A glutamate sits on a helix near the start of the target, surrounded by acidic and basic neighbours and followed by a short polar loop. It marks our site on the XRE-family helix-turn-helix domain of a DNA-binding transcriptional regulator from Bacillota. The binder is an antibody Fv, numbered sequentially along each chain. Every structure and binding effect here is a prediction, not a measurement.

The target: MKANKLLDLREDKNLTQADIAKTLNVNQTTYSRYERGDINIPLDILIKMALFFNTSIDYILNLTNEKKPYKRKR

The starting design: VH: QVQLVQSGAEVKKPGSSVKVSCKASGYTFTSYRIHWVRQAPGQGLEWIGYISPSRGSAEYNQKFKDKATITADESTNTAYMELSSLRSEDTAVYYCARRERGLLYWGQGTLVTVSS VL: DIQMTQSPSTLSASVGDRVTITCSASSSINFLHWYQQKPGKAPKLLIYTNSNLQSGVPARFSGSGSGTEFTLTISSLQPDDFATYYCHQNFGLPWTFGQGTKVEVK

This is the structural model for those sequences.
């Protein structure tokens, strides 16, 4: 998805693509493709992203401008 | 090797406008914001704003929101900053820069001189 | 806006001196960077995120501090180090720079 919020979320945390790739346990080239929307993001990676950025999958996928996630289980 | 190459110096009259370009190379243009920073003669650095090329959206320092318009052209890997209603106090060197933690990559600067 | 105040504004020093420049933020910040600038040139990143030495920067440069008080230190000043130094926060919008510290020959 080309209009996703991943670039903004990463830049707001003052992180590089390499930093995020390491956190997600993916190589940097794969993460770069997620960020550009060149490939689909696997659901397990989307969950890791939402937890890491403390935001919703809806926000990451640009379906809302509300950055604060709903209260999560546990 | 990341490079940011800016357009040449401009001499402008008060009330006119100027558009400064910043051509990026050596990286994926849409993966990073381009920031604009100015430096008036003998003065320090001021952050103007940035463009997110992937979304085409800009964020501005409130001080410059009515002065500067930041855009990007993904097809040419070029960011632009247009300054409107120029006044003598707009005379400065204008830099584009790209972040890698801090602002690691800088253009060479574009001197804009506003004089009557 | 987060105000960044550098001290001193001008510093006279000799080759071999230990040079210390401070930067105070008007509120607590997490991301503070240091730049060197020579006349007619773009700023050059020295230290990122408080204390990390940028690749290619000599080890005589170091950064320290947290919260509101930050320090750039040059352990033994070299001729190439006469320049103006700026601190910069990218923690809150708008991004702000200190007013600069000119290090000049004594």
């Amino acid at each position: 998805m080309k209009a996703n919020k991943l670039l903004d979320l990463r830049e707001d945390k003052n992180l590089t693509q390499a930093d995020i790739a390491k956190t997600l346990n993916v190589n940097q080239t794969t993460y770069s493709r997620y960020e550009r929307g060149d490939i689909n993001i696997p659901l397990d990676i989307l969950i890791k992203m939402a937890l890491f950025f403390n935001t919703s999958i809806d926000y990451i996928l640009n379906l809302t401008n509300e950055k604060k996630p709903y209260k999560r289980k546990r | 090797q990341v490079q940011l190459v800016q357009s040449g110096a401009e001499v402008k009259k008060p009330g006119s406008s100027v558009k400064v370009s910043c051509k990026a190379s050596g990286y994926t243009f849409t993966s990073y914001r381009i920031h604009w920073v100015r430096q008036a003669p003998g003065q320090g650095l001021e952050w103007i704003g940035y463009i997110s090329p992937s979304r085409g959206s800009a964020e501005y320092n409130q001080k410059f929101k009515d002065k500067a318009t930041i855009t990007a052209d993904e097809s040419t890997n070029t960011a632009y900053m247009e300054l409107s209603s120029l006044r003598s106090e707009d005379t400065a060197v204008y830099y584009c820069a790209r972040r890698e933690r801090g602002l690691l990559y800088w253009g060479q600067g574009t001197l804009v001189t506003v004089s009557s | 806006d987060i105000q960044m105040t550098q001290s001193p504004s001008t510093l006279s020093a000799s080759v071999g001196d230990r040079v210390t420049i401070t930067c105070s933020a008007s509120s607590s910040i997490n991301f503070l960077h240091w730049y060197q600038q020579k006349p007619g040139k773009a700023p050059k990143l020295l230290i990122y995120t408080n204390s990390n030495l940028q690749s290619g920067v000599p080890a005589r440069f170091s950064g320290s501090g947290s919260g509101t008080e930050f320090t750039l230190t040059i352990s033994s000043l070299q001729p190439d180090d006469f320049a103006t130094y700026y601190c910069h926060q990218n923690f809150g919008l708008p991004w702000t720079f200190g007013q600069g510290t000119k290090v000049e020959v004594k």

That glutamate is target E11. Each variant is built on the best design so far, the reference, and compared with it.

## Trimming an arginine

Heavy-chain R33, in CDR-H1, packs against target L7 and E11 and forms salt bridges with D8 and D12. Is R33G bad news for binding? Yes, predicted binding suffers, and the starting design remains the reference. The variant cannot be placed confidently on the target. Glycine probably leaves the acidic side of the helix without a positive partner.

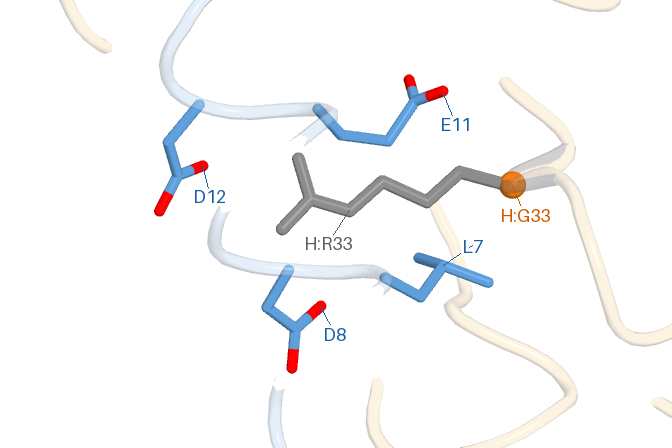
Heavy-chain R33G, laid onto the reference pose by target L7, D8, E11 and D12, with the old side chain gray, the new one orange and target residues blue. Throughout, dashed lines are the polar contacts of just the one model drawn; the text counts only contacts that most of the models share.

## Charges in CDR-H3

Heavy-chain R99 pairs with target E11 and hydrogen-bonds to N14 and the L15 backbone, but lies near the positive R10. Heavy-chain E100 rests on target T16. Is predicted binding better after R99G/E100A, or not? Far better, and this becomes the reference.

G99 only grazes target E11, while A100 keeps the T16 contact and hydrogen-bonds to E11 through its backbone. The heavy-chain R33 backbone bonds to E11 too, and heavy-chain Y32 now reaches target T16 and Q17. Less bulk and repulsion may let the loops settle closer, though neither mutation can be credited alone.

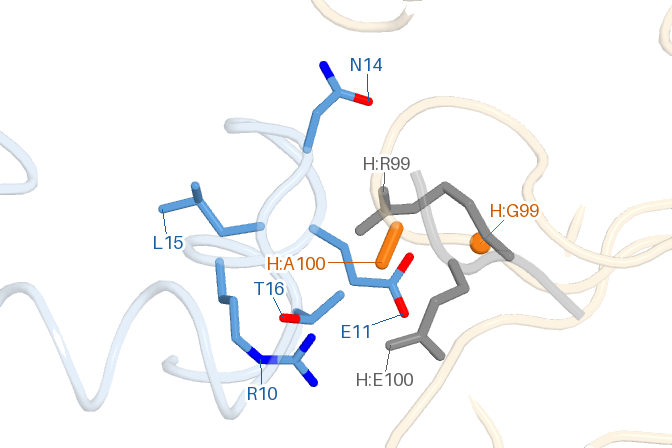
Heavy-chain R99G/E100A beside target R10, E11, N14, L15 and T16.

## Aromatic to aliphatic

Heavy-chain Y32 packs on target T16 and hydrogen-bonds to the Q17 backbone. Light-chain F31 brushes target D12, K13 and N14. Would heavy-chain Y32I with light-chain F31L hurt the binder's hold? Yes, it is predicted to hurt badly, so the reference stays. No reliable pose emerges. Isoleucine lacks tyrosine's reach and hydroxyl, a plausible cause, but leucine may contribute.

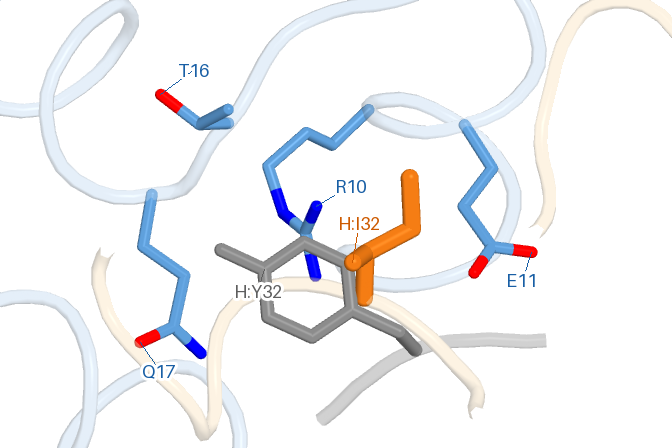
Heavy-chain Y32I near target R10, E11, T16 and Q17.

## Longer side chains

Heavy-chain S31 hydrogen-bonds to target Q17 and, through its backbone, to R10. Heavy-chain A100 contacts target E11 and T16. Is S31M/A100Q bad news? Yes, predicted binding falls sharply, and we keep the reference.

Both backbone bonds survive, but M31 merely packs on target Q17. Heavy-chain Y32 loses target T16 and Q17, and the heavy-chain R33 backbone releases E11. The added bulk may push CDR-H1 out of position.

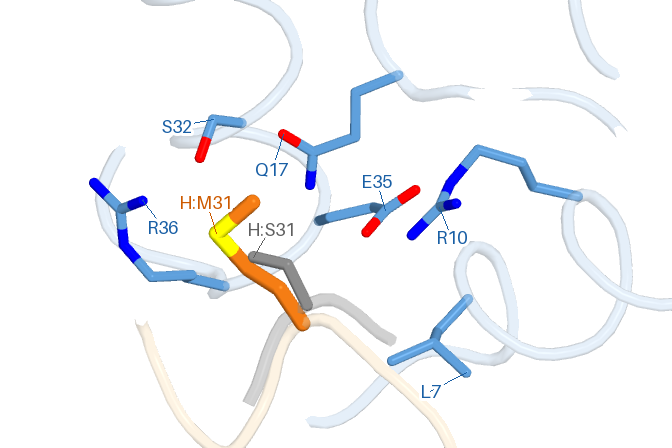
Heavy-chain S31M among target L7, R10, Q17, S32, E35 and R36.

## An amide and a lysine

Heavy-chain R33 bridges target D8 and D12, while the heavy-chain G102 backbone bonds to target N14. Is modelled binding better after R33N/G102K, or not? It is far worse, and both mutations are dropped. The pose becomes uncertain. Asparagine, like glycine earlier, cannot form salt bridges, and lysine may also crowd CDR-H3.

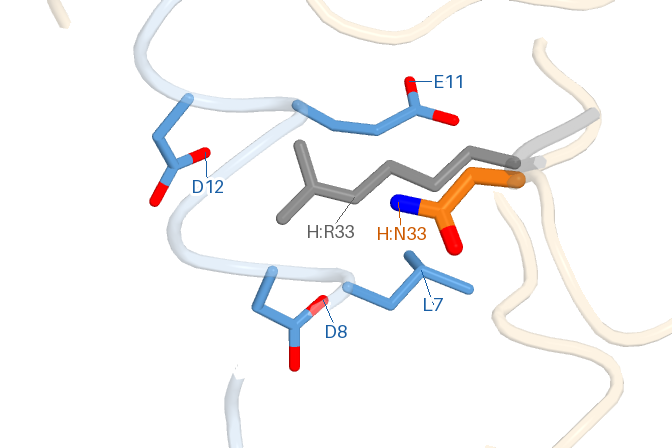
Heavy-chain R33N, laid onto the reference pose by target L7, D8, E11 and D12.

## Aromatic to polar

Return to heavy-chain Y32, on target T16 and Q17, and light-chain F31, skimming target D12 to N14. Would heavy-chain Y32N with light-chain F31D hurt? Yes, severely in the prediction, so the reference holds.

N32 hydrogen-bonds to target E11 instead, and D31 hardly reaches N14. Heavy-chain S31 loses target Q17, and light-chain H33 stops packing on N14. A short amide seems a poor substitute for the ring, although the new negative charge could share the blame.

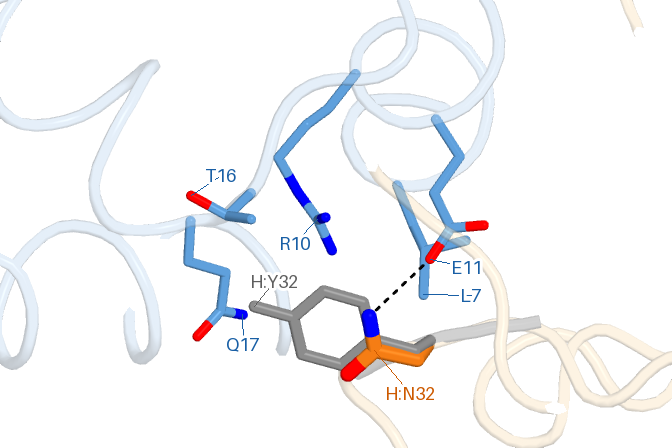
Heavy-chain Y32N near target L7, R10, E11, T16 and Q17.

## Similar chemistry, different shapes

Heavy-chain S52 hydrogen-bonds to target D8. Heavy-chain R101 pairs with target D19, packs on T16 and bonds backbone to backbone with N14. Is S52N/R101K bad news? Yes, predicted binding suffers greatly, and the reference is unchanged. There is no trustworthy pose to inspect. Lysine keeps the charge but lacks arginine's flat, multiply bonding tip, which may matter; this pair cannot separate that from S52N.

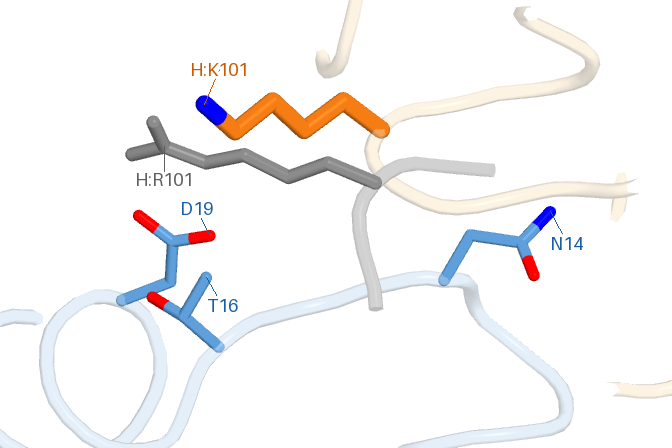
Heavy-chain R101K beside target N14, T16 and D19.

## Serine and histidine

Heavy-chain S31 bonds to target R10 and Q17, and light-chain H33 both packs on and hydrogen-bonds to target N14. Is predicted binding better after heavy-chain S31N with light-chain H33F, or not? It is worse, so neither is kept.

N31 retains its bonds and adds one to target S32. F33 packs on target N14 but cannot hydrogen-bond, and heavy-chain R101 loses its backbone bond there. The losses around N14 may outweigh the gain.

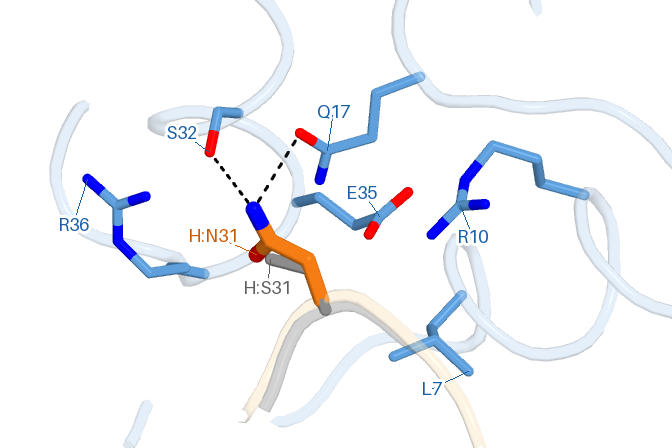
Heavy-chain S31N among target L7, R10, Q17, S32, E35 and R36.

## A pair in CDR-H2

Heavy-chain S52 and R55 both engage target D8, by hydrogen bond and salt bridge respectively. Would S52N/R55Y hurt? No, it is predicted to help, and it becomes the reference.

N52 keeps the bond to target D8 and adds packing on L7. Y55 lies against target K2 and bonds to the N4 backbone, while light-chain H33 loses its hydrogen bond to N14. A neutral ring may suit this lysine-rich end of the target better than arginine. Since N52 is tolerated here, suspicion for the S52N/R101K result shifts toward the lysine.

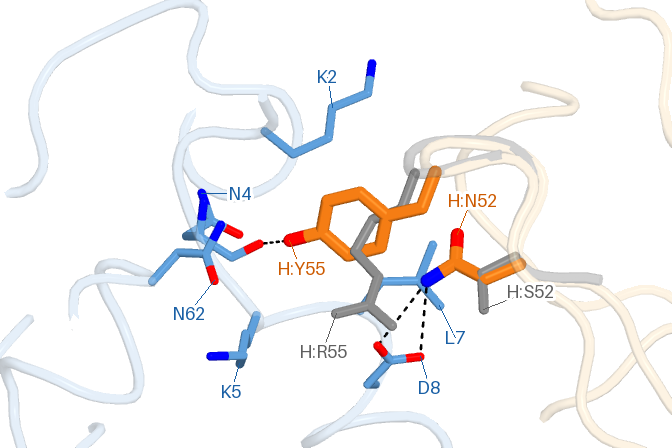
Heavy-chain S52N/R55Y near target K2, N4, K5, L7, D8 and N62.

## Threonine in CDR-L1

Light-chain F31 now packs on target K13. Is F31T bad news? No, predicted binding is about the same, and the reference keeps F31. T31 only skims target N14, and light-chain H33 regains its hydrogen bond there. The ring seems dispensable, or that bond compensates for it.

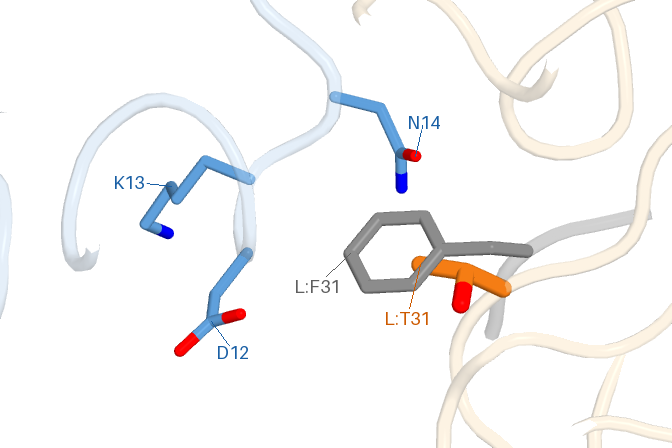
Light-chain F31T beside target D12, K13 and N14.

## Two tyrosines

Heavy-chain Y32 contacts target R10, T16 and Q17, while heavy-chain Y55 contacts target K2 and N4. Is computed binding better after Y32M/Y55R, or not? It is much worse, and both tyrosines stay. The model finds no convincing placement. Earlier references held a pose with R55, so losing the Y32 ring and hydroxyl is the likelier cause, though unproven.

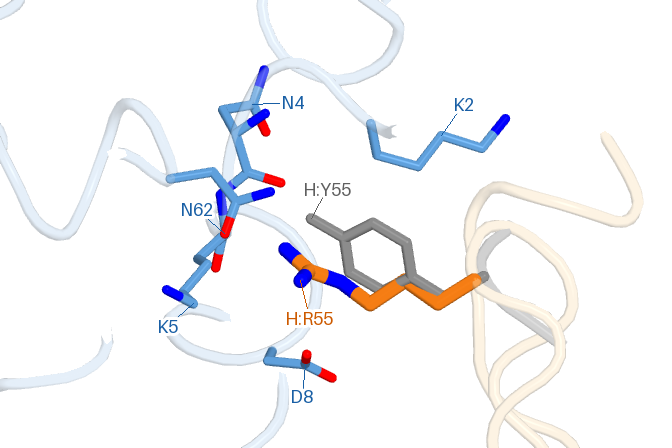
Heavy-chain Y55R, laid onto the reference pose by target K2, N4, K5, D8 and N62.

## Phenylalanine and alanine

Heavy-chain R101 spans target N14, T16 and D19, and light-chain F31 rests on target K13. Would heavy-chain R101F with light-chain F31A hurt? Yes, a large loss is predicted, so the reference stands.

F101 packs along target N14, L15 and T16 without the salt bridge or backbone bond, and A31 barely meets N14. Heavy-chain Y32 also loses its contacts. Hydrophobic packing probably cannot replace arginine's polar bonds, though alanine's share is unknown.

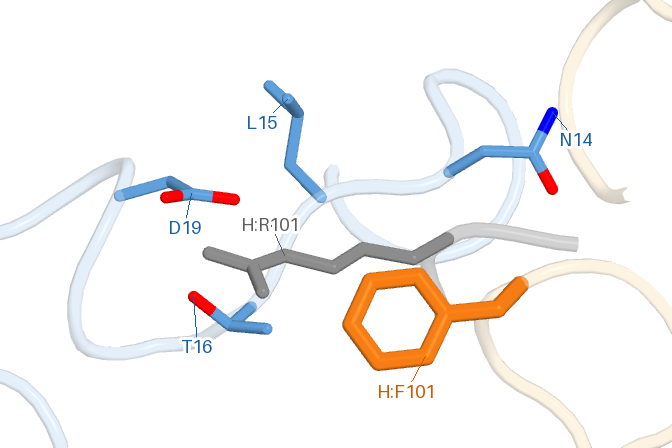
Heavy-chain R101F against target N14, L15, T16 and D19.

## Amide to acid

Heavy-chain N52 packs on target L7 and bonds to D8; light-chain F31 touches target K13. Is heavy-chain N52D with light-chain F31V bad news? Yes, predicted binding drops steeply, and the pair is discarded.

D52 gains a salt bridge with target K2 but sits near the negative D8, and heavy-chain Y55 loses its bond to N4. V31 grazes target N14, just as the similarly shaped threonine did harmlessly, so repulsion from D8 is the likelier explanation.

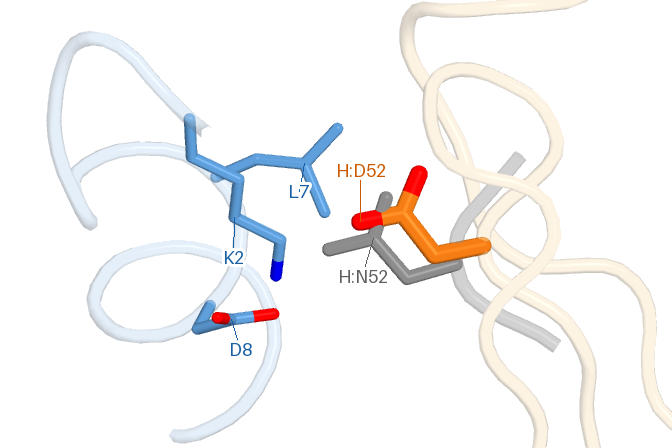
Heavy-chain N52D beside target K2, L7 and D8.

## A ring in CDR-H3

Heavy-chain A100 packs on target T16, with its backbone bonded to E11. Is predicted binding better after A100Y, or not? It is far worse, and alanine stays.

Y100 packs on both target residues but loses the backbone bond, and heavy-chain Y32 parts from target R10, T16 and Q17. This single mutation suggests that bulk here displaces Y32, echoing the variant with A100Q.

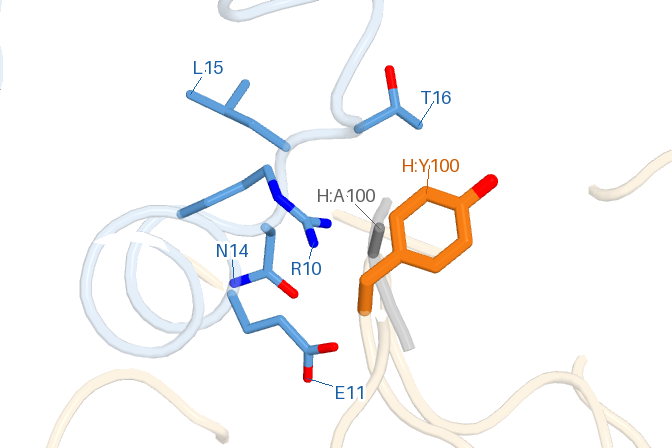
Heavy-chain A100Y among target R10, E11, N14, L15 and T16.

## Leucine in CDR-H2

Heavy-chain S54 makes only glancing contact with target L7. Would S54L hurt? No, it should help, according to the prediction, and it becomes the reference.

L54 packs on target L7 and R36, although heavy-chain Y55 gives up its bond to the N4 backbone. Leucine probably covers nonpolar surface that serine leaves open, including the hydrocarbon stem of R36.

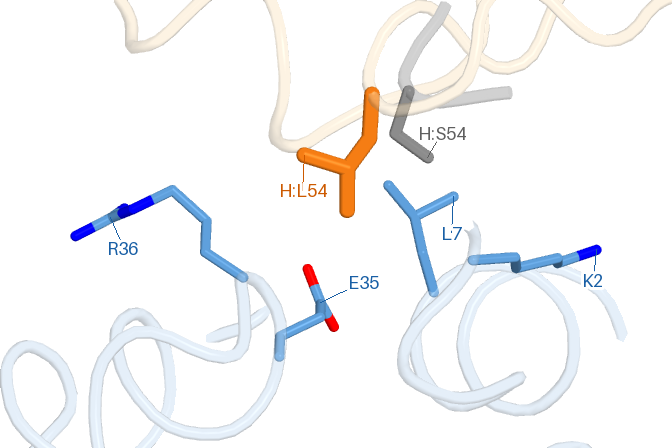
Heavy-chain S54L near target K2, L7, E35 and R36.

## Tyrosine and proline

Heavy-chain G99 just touches target E11, while heavy-chain A100 bonds to E11 and packs on T16. Is G99Y/A100P bad news? Yes, predicted binding suffers, and the reference remains.

Y99 packs on target E11 and P100 on T16, but proline has no backbone NH to donate, and the bond to E11 disappears. Heavy-chain Y32 loses its packing, and heavy-chain S31 its bond to target Q17. Crowding and the missing bond may both contribute.

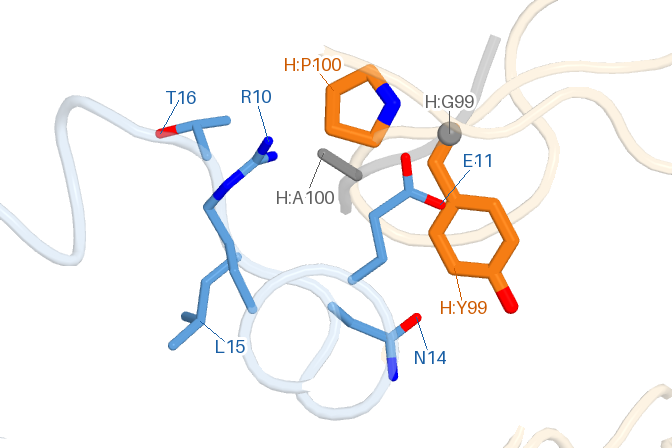
Heavy-chain G99Y/A100P beside target R10, E11, N14, L15 and T16.

## What this target wants

The best design carries heavy-chain S52N/S54L/R55Y/R99G/E100A and the original light chain. It is predicted to bind far better than the starting design, with a confidently modelled interface.

Its sequence: VH: QVQLVQSGAEVKKPGSSVKVSCKASGYTFTSYRIHWVRQAPGQGLEWIGYINPLYGSAEYNQKFKDKATITADESTNTAYMELSSLRSEDTAVYYCARGARGLLYWGQGTLVTVSS VL: DIQMTQSPSTLSASVGDRVTITCSASSSINFLHWYQQKPGKAPKLLIYTNSNLQSGVPARFSGSGSGTEFTLTISSLQPDDFATYYCHQNFGLPWTFGQGTKVEVK

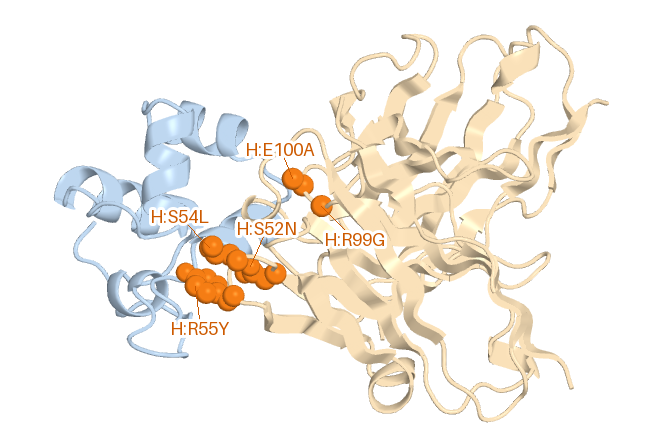
The final complex, with the target pale blue, the binder pale orange and side chains that differ from the start as orange spheres.

The predictions favor arginine at heavy-chain 33, facing target D8 and D12, and at heavy-chain 101, facing D19. Between them, small residues at heavy-chain 99 and 100 appear to let the binder's backbone approach target E11 and leave room for heavy-chain Y32 on R10, T16 and Q17. Heavy-chain S31 adds hydrogen bonds beside it.

In CDR-H2 they favor neutral side chains: N52 bonding to target D8, L54 covering L7 and R36, and Y55 against K2. Target N14 is held by the heavy-chain R101 and G102 backbones and by light-chain H33 and N90, while light-chain 31 tolerates threonine.

They disfavor removing the arginine at heavy-chain 33 or adding bulk at heavy-chain 100. On the weaker evidence of paired mutations, also avoid replacing heavy-chain Y32 or R101, or putting an acid next to target D8.